Researcher: The target is archaeal ribonuclease P protein component 2.

Target sequence: MKKPRNMSKPKDKHKVNPLKPSMREKKRYVAYEIMSDKPVRGGDKALIRRINELLGVFSTSKAGVMSVKYNNARQRGVLRVDRKFVDHIRSCFVMIKHLNNEEVLIRTLRVSGMINKLKDIIA

Starting minibinder: QPPPPSSAADELALAREEFENANRIYRRLPRRFRRRGTLSPEAYRELEAEYRWFRRFMREFLRANQ

Computed backbone of the complex, before any changes:
Amino acid sequence: MKKPRNMSKPKDKHKVNPLKPSMREKKRYVAYEIMSDKPVRGGDKALIRRINELLGVFSTSKAGVMSVKYNNARQRGVLRVDRKFVDHIRSCFVMIKHLNNEEVLIRTLRVSGMINKLKDIIA
Amino acid sequence: QPPPPSSAADELALAREEFENANRIYRRLPRRFRRRGTLSPEAYRELEAEYRWFRRFMREFLRANQ
Repeated sequence: MKKPRNMSKPKDKHKVNPLKPSMREKKRYVAYEIMSDKPVRGGDKALIRRINELLGVFSTSKAGVMSVKYNNARQRGVLRVDRKFVDHIRSCFVMIKHLNNEEVLIRTLRVSGMINKLKDIIA
Repeated sequence: QPPPPSSAADELALAREEFENANRIYRRLPRRFRRRGTLSPEAYRELEAEYRWFRRFMREFLRANQ
């Protein structure tokens, strides 16, 4: 059985710049704040529960939402999500008006592929 | 006898209702926190921009699934 070999082309001398680490990541980190008149107990857990209920609105149940950091005193946190669903999560923050029967305003503070870029805004 | 709910149609109807509700009541809390001084003028403008983005996003989602 014969297998012809292709002649290789001359090597390309130019180096391809790699993507930034944040562009290669399949996950994104979404920093947020829950504003309310009274404290919301366990705000990140309540938020995730409500988000999961709302993701049915988008006909998607697998956004991979996970709370990775939460400052309870400031009610600021970070969610990790699949990059495809960042905008769905942002829209959920606008649509959510109550957590644990407390009226809330949820702000998107920053989105990043690297959690280190979010530490100052949560603290 | 009412017809059984359709999962896809029920989800789209819920999406329209959630969008309309967010449109109706969005400004109440931001205005209150701004008056109290717990929401800066810059943060309020960012919320207005996020709300405009949200309306475009949801209109496109609803159109694509009609």

Modeller: All structures and effects described here are computed predictions, not measurements, and may not reflect real binding.

Researcher: Does I25M, in the binder's first helix, enhance binding to the target?

Modeller: No, predicted binding is essentially unaltered. I25 rests against target K97, whereas the more flexible methionine finds no lasting partner, which suggests that this contact contributes little. The starting design remains the current lead.

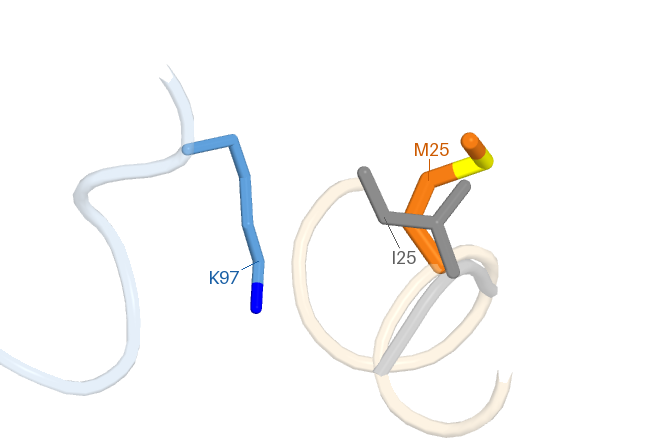
I25M beside target K97, with the old side chain in gray, the new one in orange and the target in blue. Dashes in these pictures mark polar contacts in a single prediction; the text counts only contacts that most of the models share.

Researcher: Does T38I, in the loop between the binder's helices, strengthen or weaken the complex?

Modeller: It is predicted to strengthen it. Threonine only grazes target M35, while isoleucine lies against M35, S36 and D37, so the larger, nonpolar side chain probably covers this patch better. Elsewhere, binder F33 gains contact with target E103 and V104, and binder A43 with target R107, although binder R28 and R32 each lose a salt bridge. T38I joins the current lead.

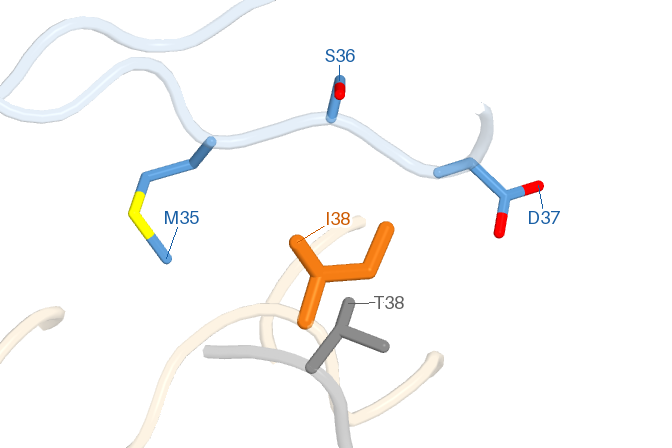
T38I with target M35, S36 and D37, the old binder superimposed on the new pose.

Researcher: Does F54Y/F57H, in the second helix, make this a better or a worse binder?

Modeller: A far worse binder, by prediction. Y54 keeps the contacts with target S91, V94 and M95. But where F57 nestles among target F58, D87, H88 and S91, the smaller, more polar histidine merely brushes S91. That loss is a plausible cause, though burying the tyrosine hydroxyl could also be costly. Neither mutation is kept.

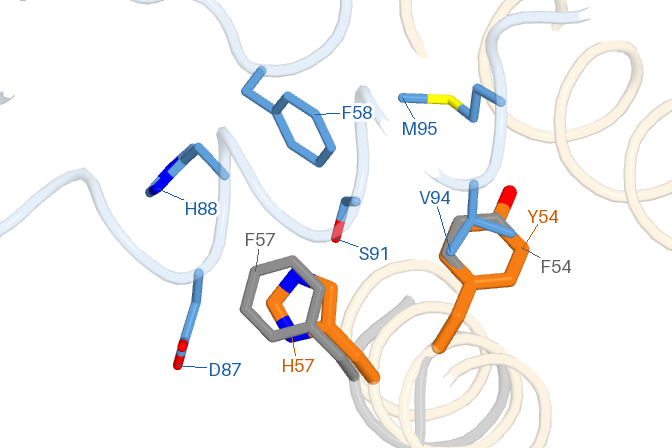
F54Y/F57H with target F58, D87, H88, S91, V94 and M95.

Researcher: Does Y51K, also in the second helix, enhance binding?

Modeller: No, it is expected to reduce binding. Both side chains only skim target V94, so the direct contacts do not explain it. The wider interface shifts: among other changes, binder F19 gains contact with target V94 and M95, while binder F57 loses target F58 and binder F33 loses target E103. The tyrosine may help position the helices, and it stays.

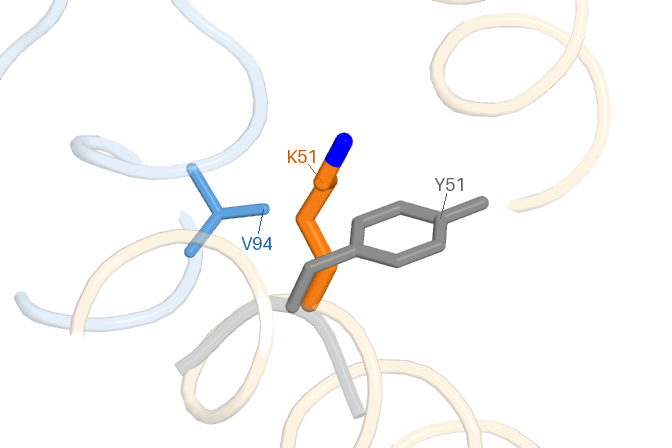
Y51K beside target V94.

Researcher: Does F33A/I38V, in the first helix and the following loop, strengthen or weaken the complex?

Modeller: It weakens the modelled complex greatly. In the current lead, F33 spans target M35, S36, E103, V104 and L105, and I38 covers target M35, S36 and D37. With both shortened, the binder cannot be placed reliably, so its new contacts are unknown. Removing so much nonpolar surface from one patch may be the cause, but the two effects cannot be separated. The pair is dropped.

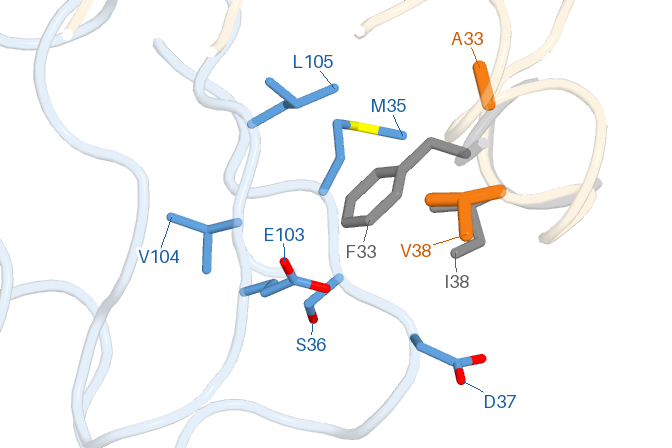
F33A/I38V overlaid on the earlier design's pose, with target M35, S36, D37, E103, V104 and L105.

Researcher: Is the binder better or worse with E11K/P30L, both in the first helix?

Modeller: Better, according to the prediction. E11 hydrogen-bonds to target S59, whereas K11 leans on target V57, presumably through its hydrocarbon stem. L30 touches target L105 as the proline does, and binder Y26 now reaches L105 too. Leucine generally suits a helix better than proline, but either mutation could be responsible. The current lead now carries E11K/P30L/T38I.

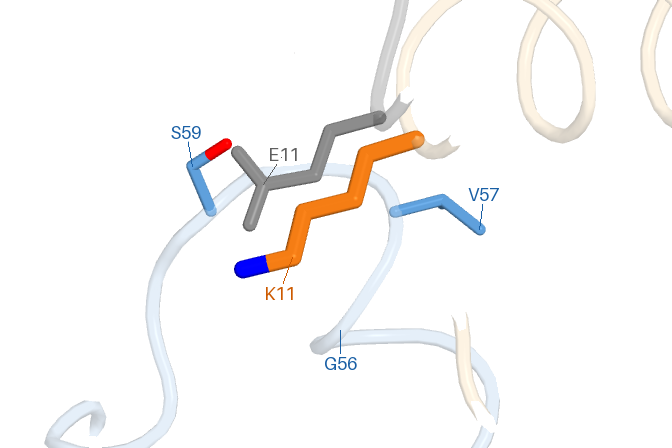
E11K with target G56, V57 and S59.

Researcher: Does I25T/E50Q, with one mutation in each helix, enhance binding?

Modeller: No, computed binding is about the same. T25 keeps only a glancing contact with target K97. Q50 gives up the glutamate's salt bridge to target R90, but meets V94 and hydrogen-bonds to T108 and to the backbone of I106 and T108. The neutral amide may be making an even trade of polar interactions. The current lead stands.

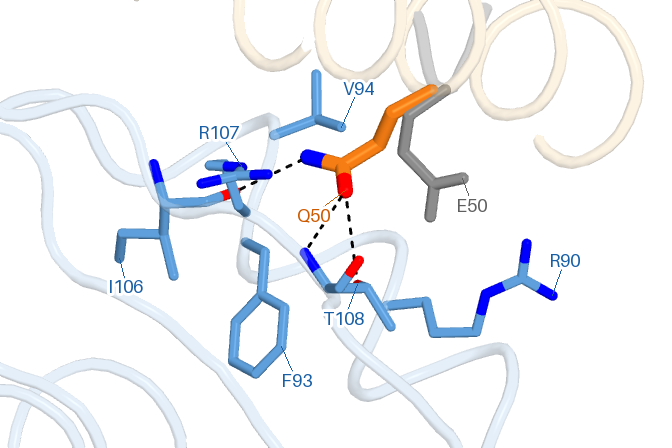
E50Q with target R90, F93, V94, I106, R107 and T108.

Researcher: Does A15V/E50D, again one in each helix, strengthen or weaken the complex?

Modeller: It is predicted to weaken it. The contacts do not show why: binder residue 15 still sits against target V57, and D50 retains the salt bridge to target R90. Valine is bulkier than alanine, aspartate has less reach than glutamate, and both are poorer helix formers, so either could contribute. Neither is carried forward.

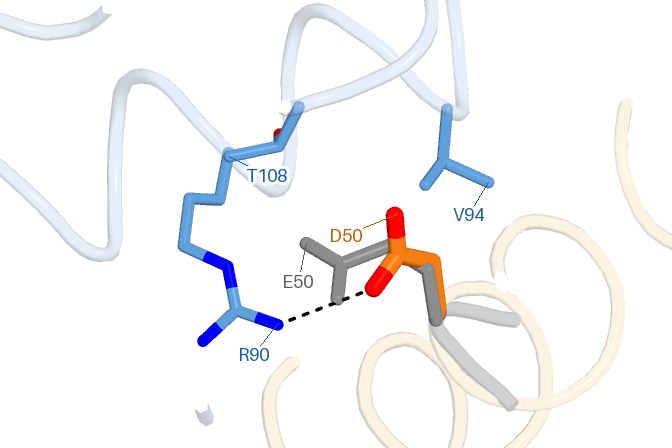
E50D with target R90, V94 and T108.

Researcher: Does A15D on its own give a better or a worse binder?

Modeller: A worse one, as modelled. Aspartate loses the alanine's contact with target V57. Binder E18 also parts from target L54 and M95, and binder I25 from target K97, although binder Y51 gains target V94. A charge probably sits poorly against this nonpolar spot and nudges the first helix away. A15 stays.

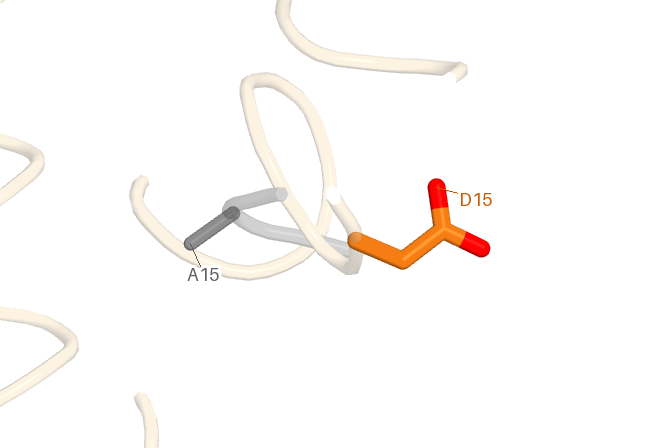
A15D, with the old binder superimposed on the new pose.

Researcher: Does F61Y, near the end of the second helix, enhance binding?

Modeller: No, expected binding hardly changes. The ring still lies against target F58, and the added hydroxyl allows hydrogen bonds to the backbone of target V57 and F58. Those bonds may only repay the cost of taking the hydroxyl out of water. The current lead keeps F61.

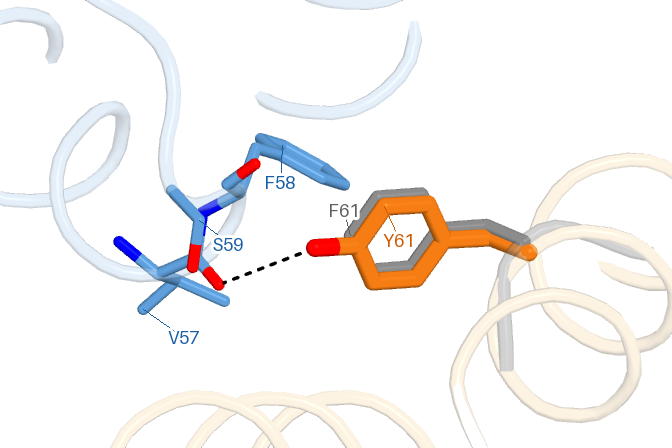
F61Y with target V57, F58 and S59.

Researcher: Does P3T/A43Q strengthen or weaken the complex?

Modeller: It does neither in the prediction. Position 3, in the binder's N-terminal tail, makes no lasting target contact as proline or threonine. Position 43, in the second helix, touches target R107 as alanine or glutamine, so the longer side chain seems to add little. Neither mutation is adopted.

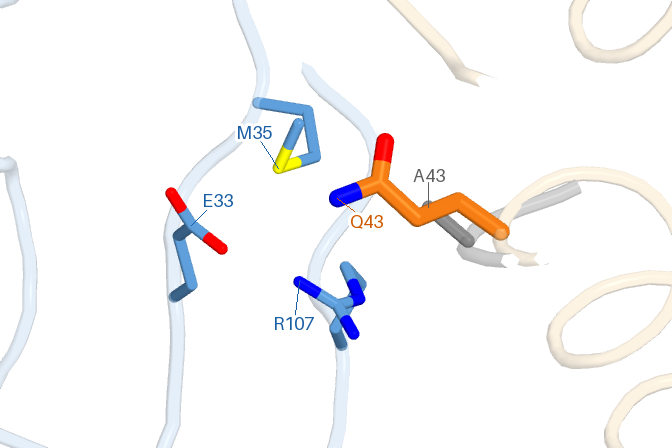
A43Q with target E33, M35 and R107.

Researcher: Does L29V/E50Q, which changes both helices, make a better or a worse binder?

Modeller: Neither; predicted binding stays comparable. Valine preserves the leucine's contacts with target E103 and L105, so a smaller nonpolar residue appears adequate. Q50 again exchanges the salt bridge with target R90 for contact with V94 and hydrogen bonds to I106 and T108. The current lead is unchanged.

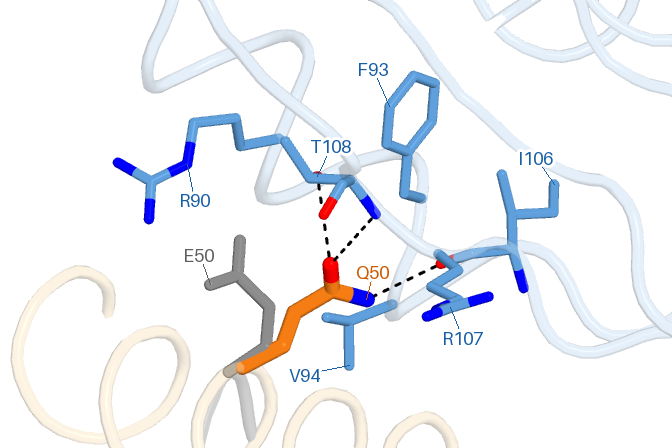
E50Q among target R90, F93, V94, I106, R107 and T108.

Researcher: Does E18I/F54T, in the middle of the two helices, enhance binding?

Modeller: No, it sharply reduces predicted binding. I18 still touches target L54 and M95 but cannot form the glutamate's salt bridge with target R50. T54 reaches target S91 and V94 but loses M95, which the phenylalanine ring also covers. Binder A22 and E50 pick up contacts, apparently without compensating. The lost charge, the lost ring or both could be to blame, and the pair is discarded.

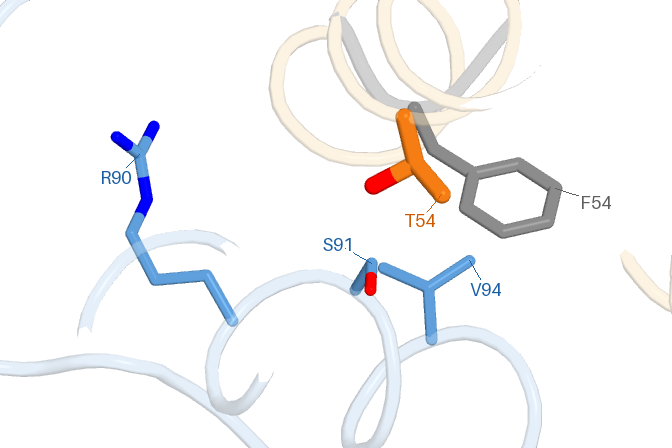
F54T with target R90, S91 and V94, the old binder superimposed on the new pose.

Researcher: Does P3T/N21A strengthen or weaken the complex?

Modeller: Neither, as computed. The binder's tail again has no stable contact at position 3. N21, in the first helix, only brushes target K97, so alanine probably sacrifices little in losing it. The current lead stays as it is.

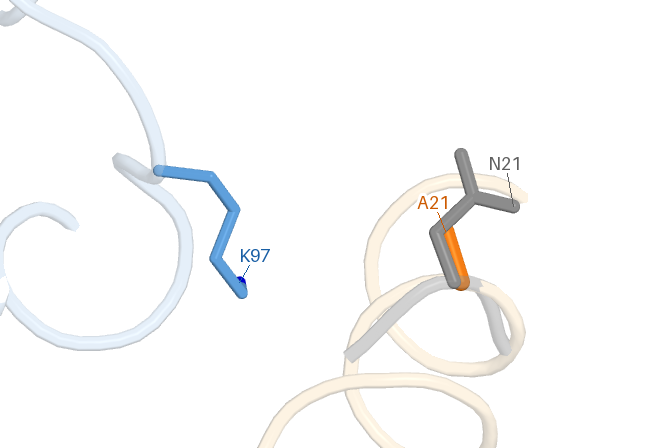
N21A beside target K97.

Researcher: Is the binder better or worse with R36K/E50D?

Modeller: Neither; its expected affinity is comparable. K36, at the end of the first helix, preserves the salt bridge to target D37. D50 preserves the one to target R90 and adds a hydrogen bond to the T108 backbone, while binder F57 loses target H88. Keeping the charges seems sufficient. This also points toward A15V as the trouble in A15V/E50D, though no variant isolates it. The current lead keeps R36 and E50.

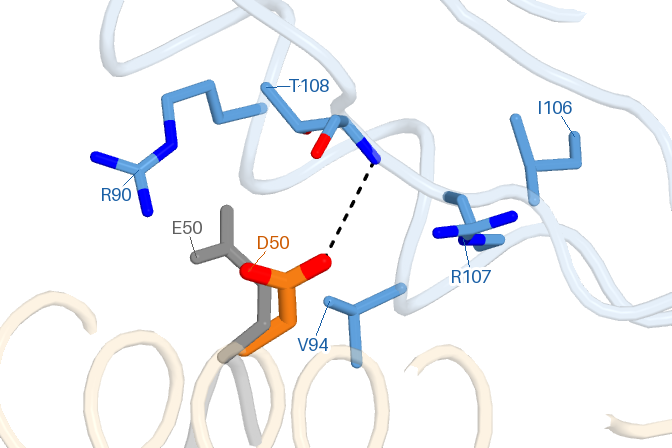
E50D with target R90, V94, I106, R107 and T108.

Researcher: Does F33A/F61Y enhance binding?

Modeller: No, modelled binding is about unchanged. A33 retains only a faint touch on target L105 from the phenylalanine's broad footprint, and binder L29 loses L105. Y61 rests on target F58 and hydrogen-bonds to its backbone. The contacts do not explain why so much loss is tolerated. Unlike F33A/I38V, this variant has I38, K11, L30 and Y61, any of which might cushion it. The pair is not carried forward.

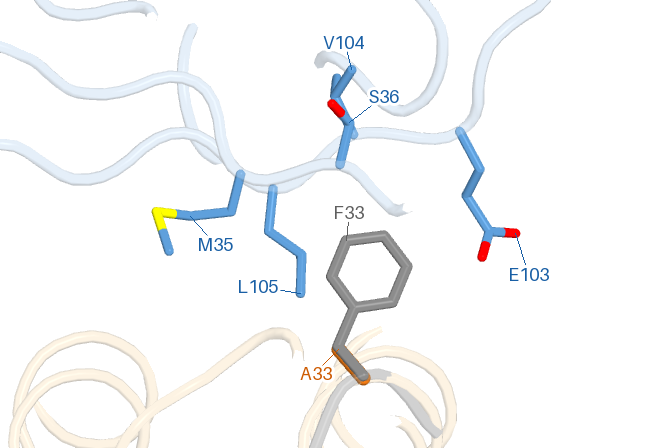
F33A with target M35, S36, E103, V104 and L105.

Researcher: Which design is best overall?

Modeller: The one carrying E11K/P30L/T38I. It is predicted to bind better than the starting design, and its interface is modelled with confidence.

Final sequence: QPPPPSSAADKLALAREEFENANRIYRRLLRRFRRRGILSPEAYRELEAEYRWFRRFMREFLRANQ

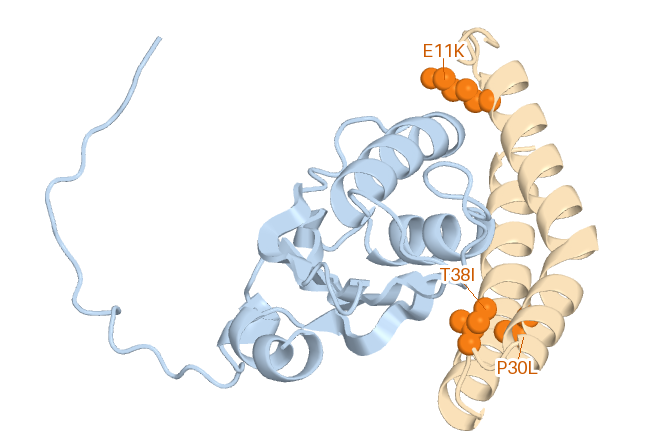
The whole final complex, with the target in pale blue, the binder in pale orange and the side chains that differ from the start as orange spheres.

Researcher: What does this target want from a binder?

Modeller: The predictions favor nonpolar coverage of two regions. At the patch around target M35 and L105, they favor isoleucine over threonine at binder position 38, the only gain traced to a single mutation. Binder Y26, L29, L30, F33, L39 and L47 fill out that patch. L30 is favored together with K11, which lies by target V57, but their separate contributions are unknown.

On the target helices bearing F58, S91, V94 and M95, the binder presents W53, F54, F57, M58 and F61. Phenylalanine looks the safest choice at 54 and 57, though the evidence comes from paired mutations, while 61 also accepts tyrosine. A small, uncharged alanine suits position 15, and tyrosine is favored over lysine at 51 despite little direct contact.

Around these regions, binder E18, E46 and E50 pair with target R50, R107 and R90, and binder R32 and R36 with target E103 and D37. Binder position 50 can tolerate glutamine or aspartate, but variants with extra hydrogen bonds there or at 61 show no predicted gain. The predictions argue against aspartate at 15, and most strongly against shrinking 33 and 38 together, making both 54 and 57 more polar, or losing the E18 charge along with the F54 ring.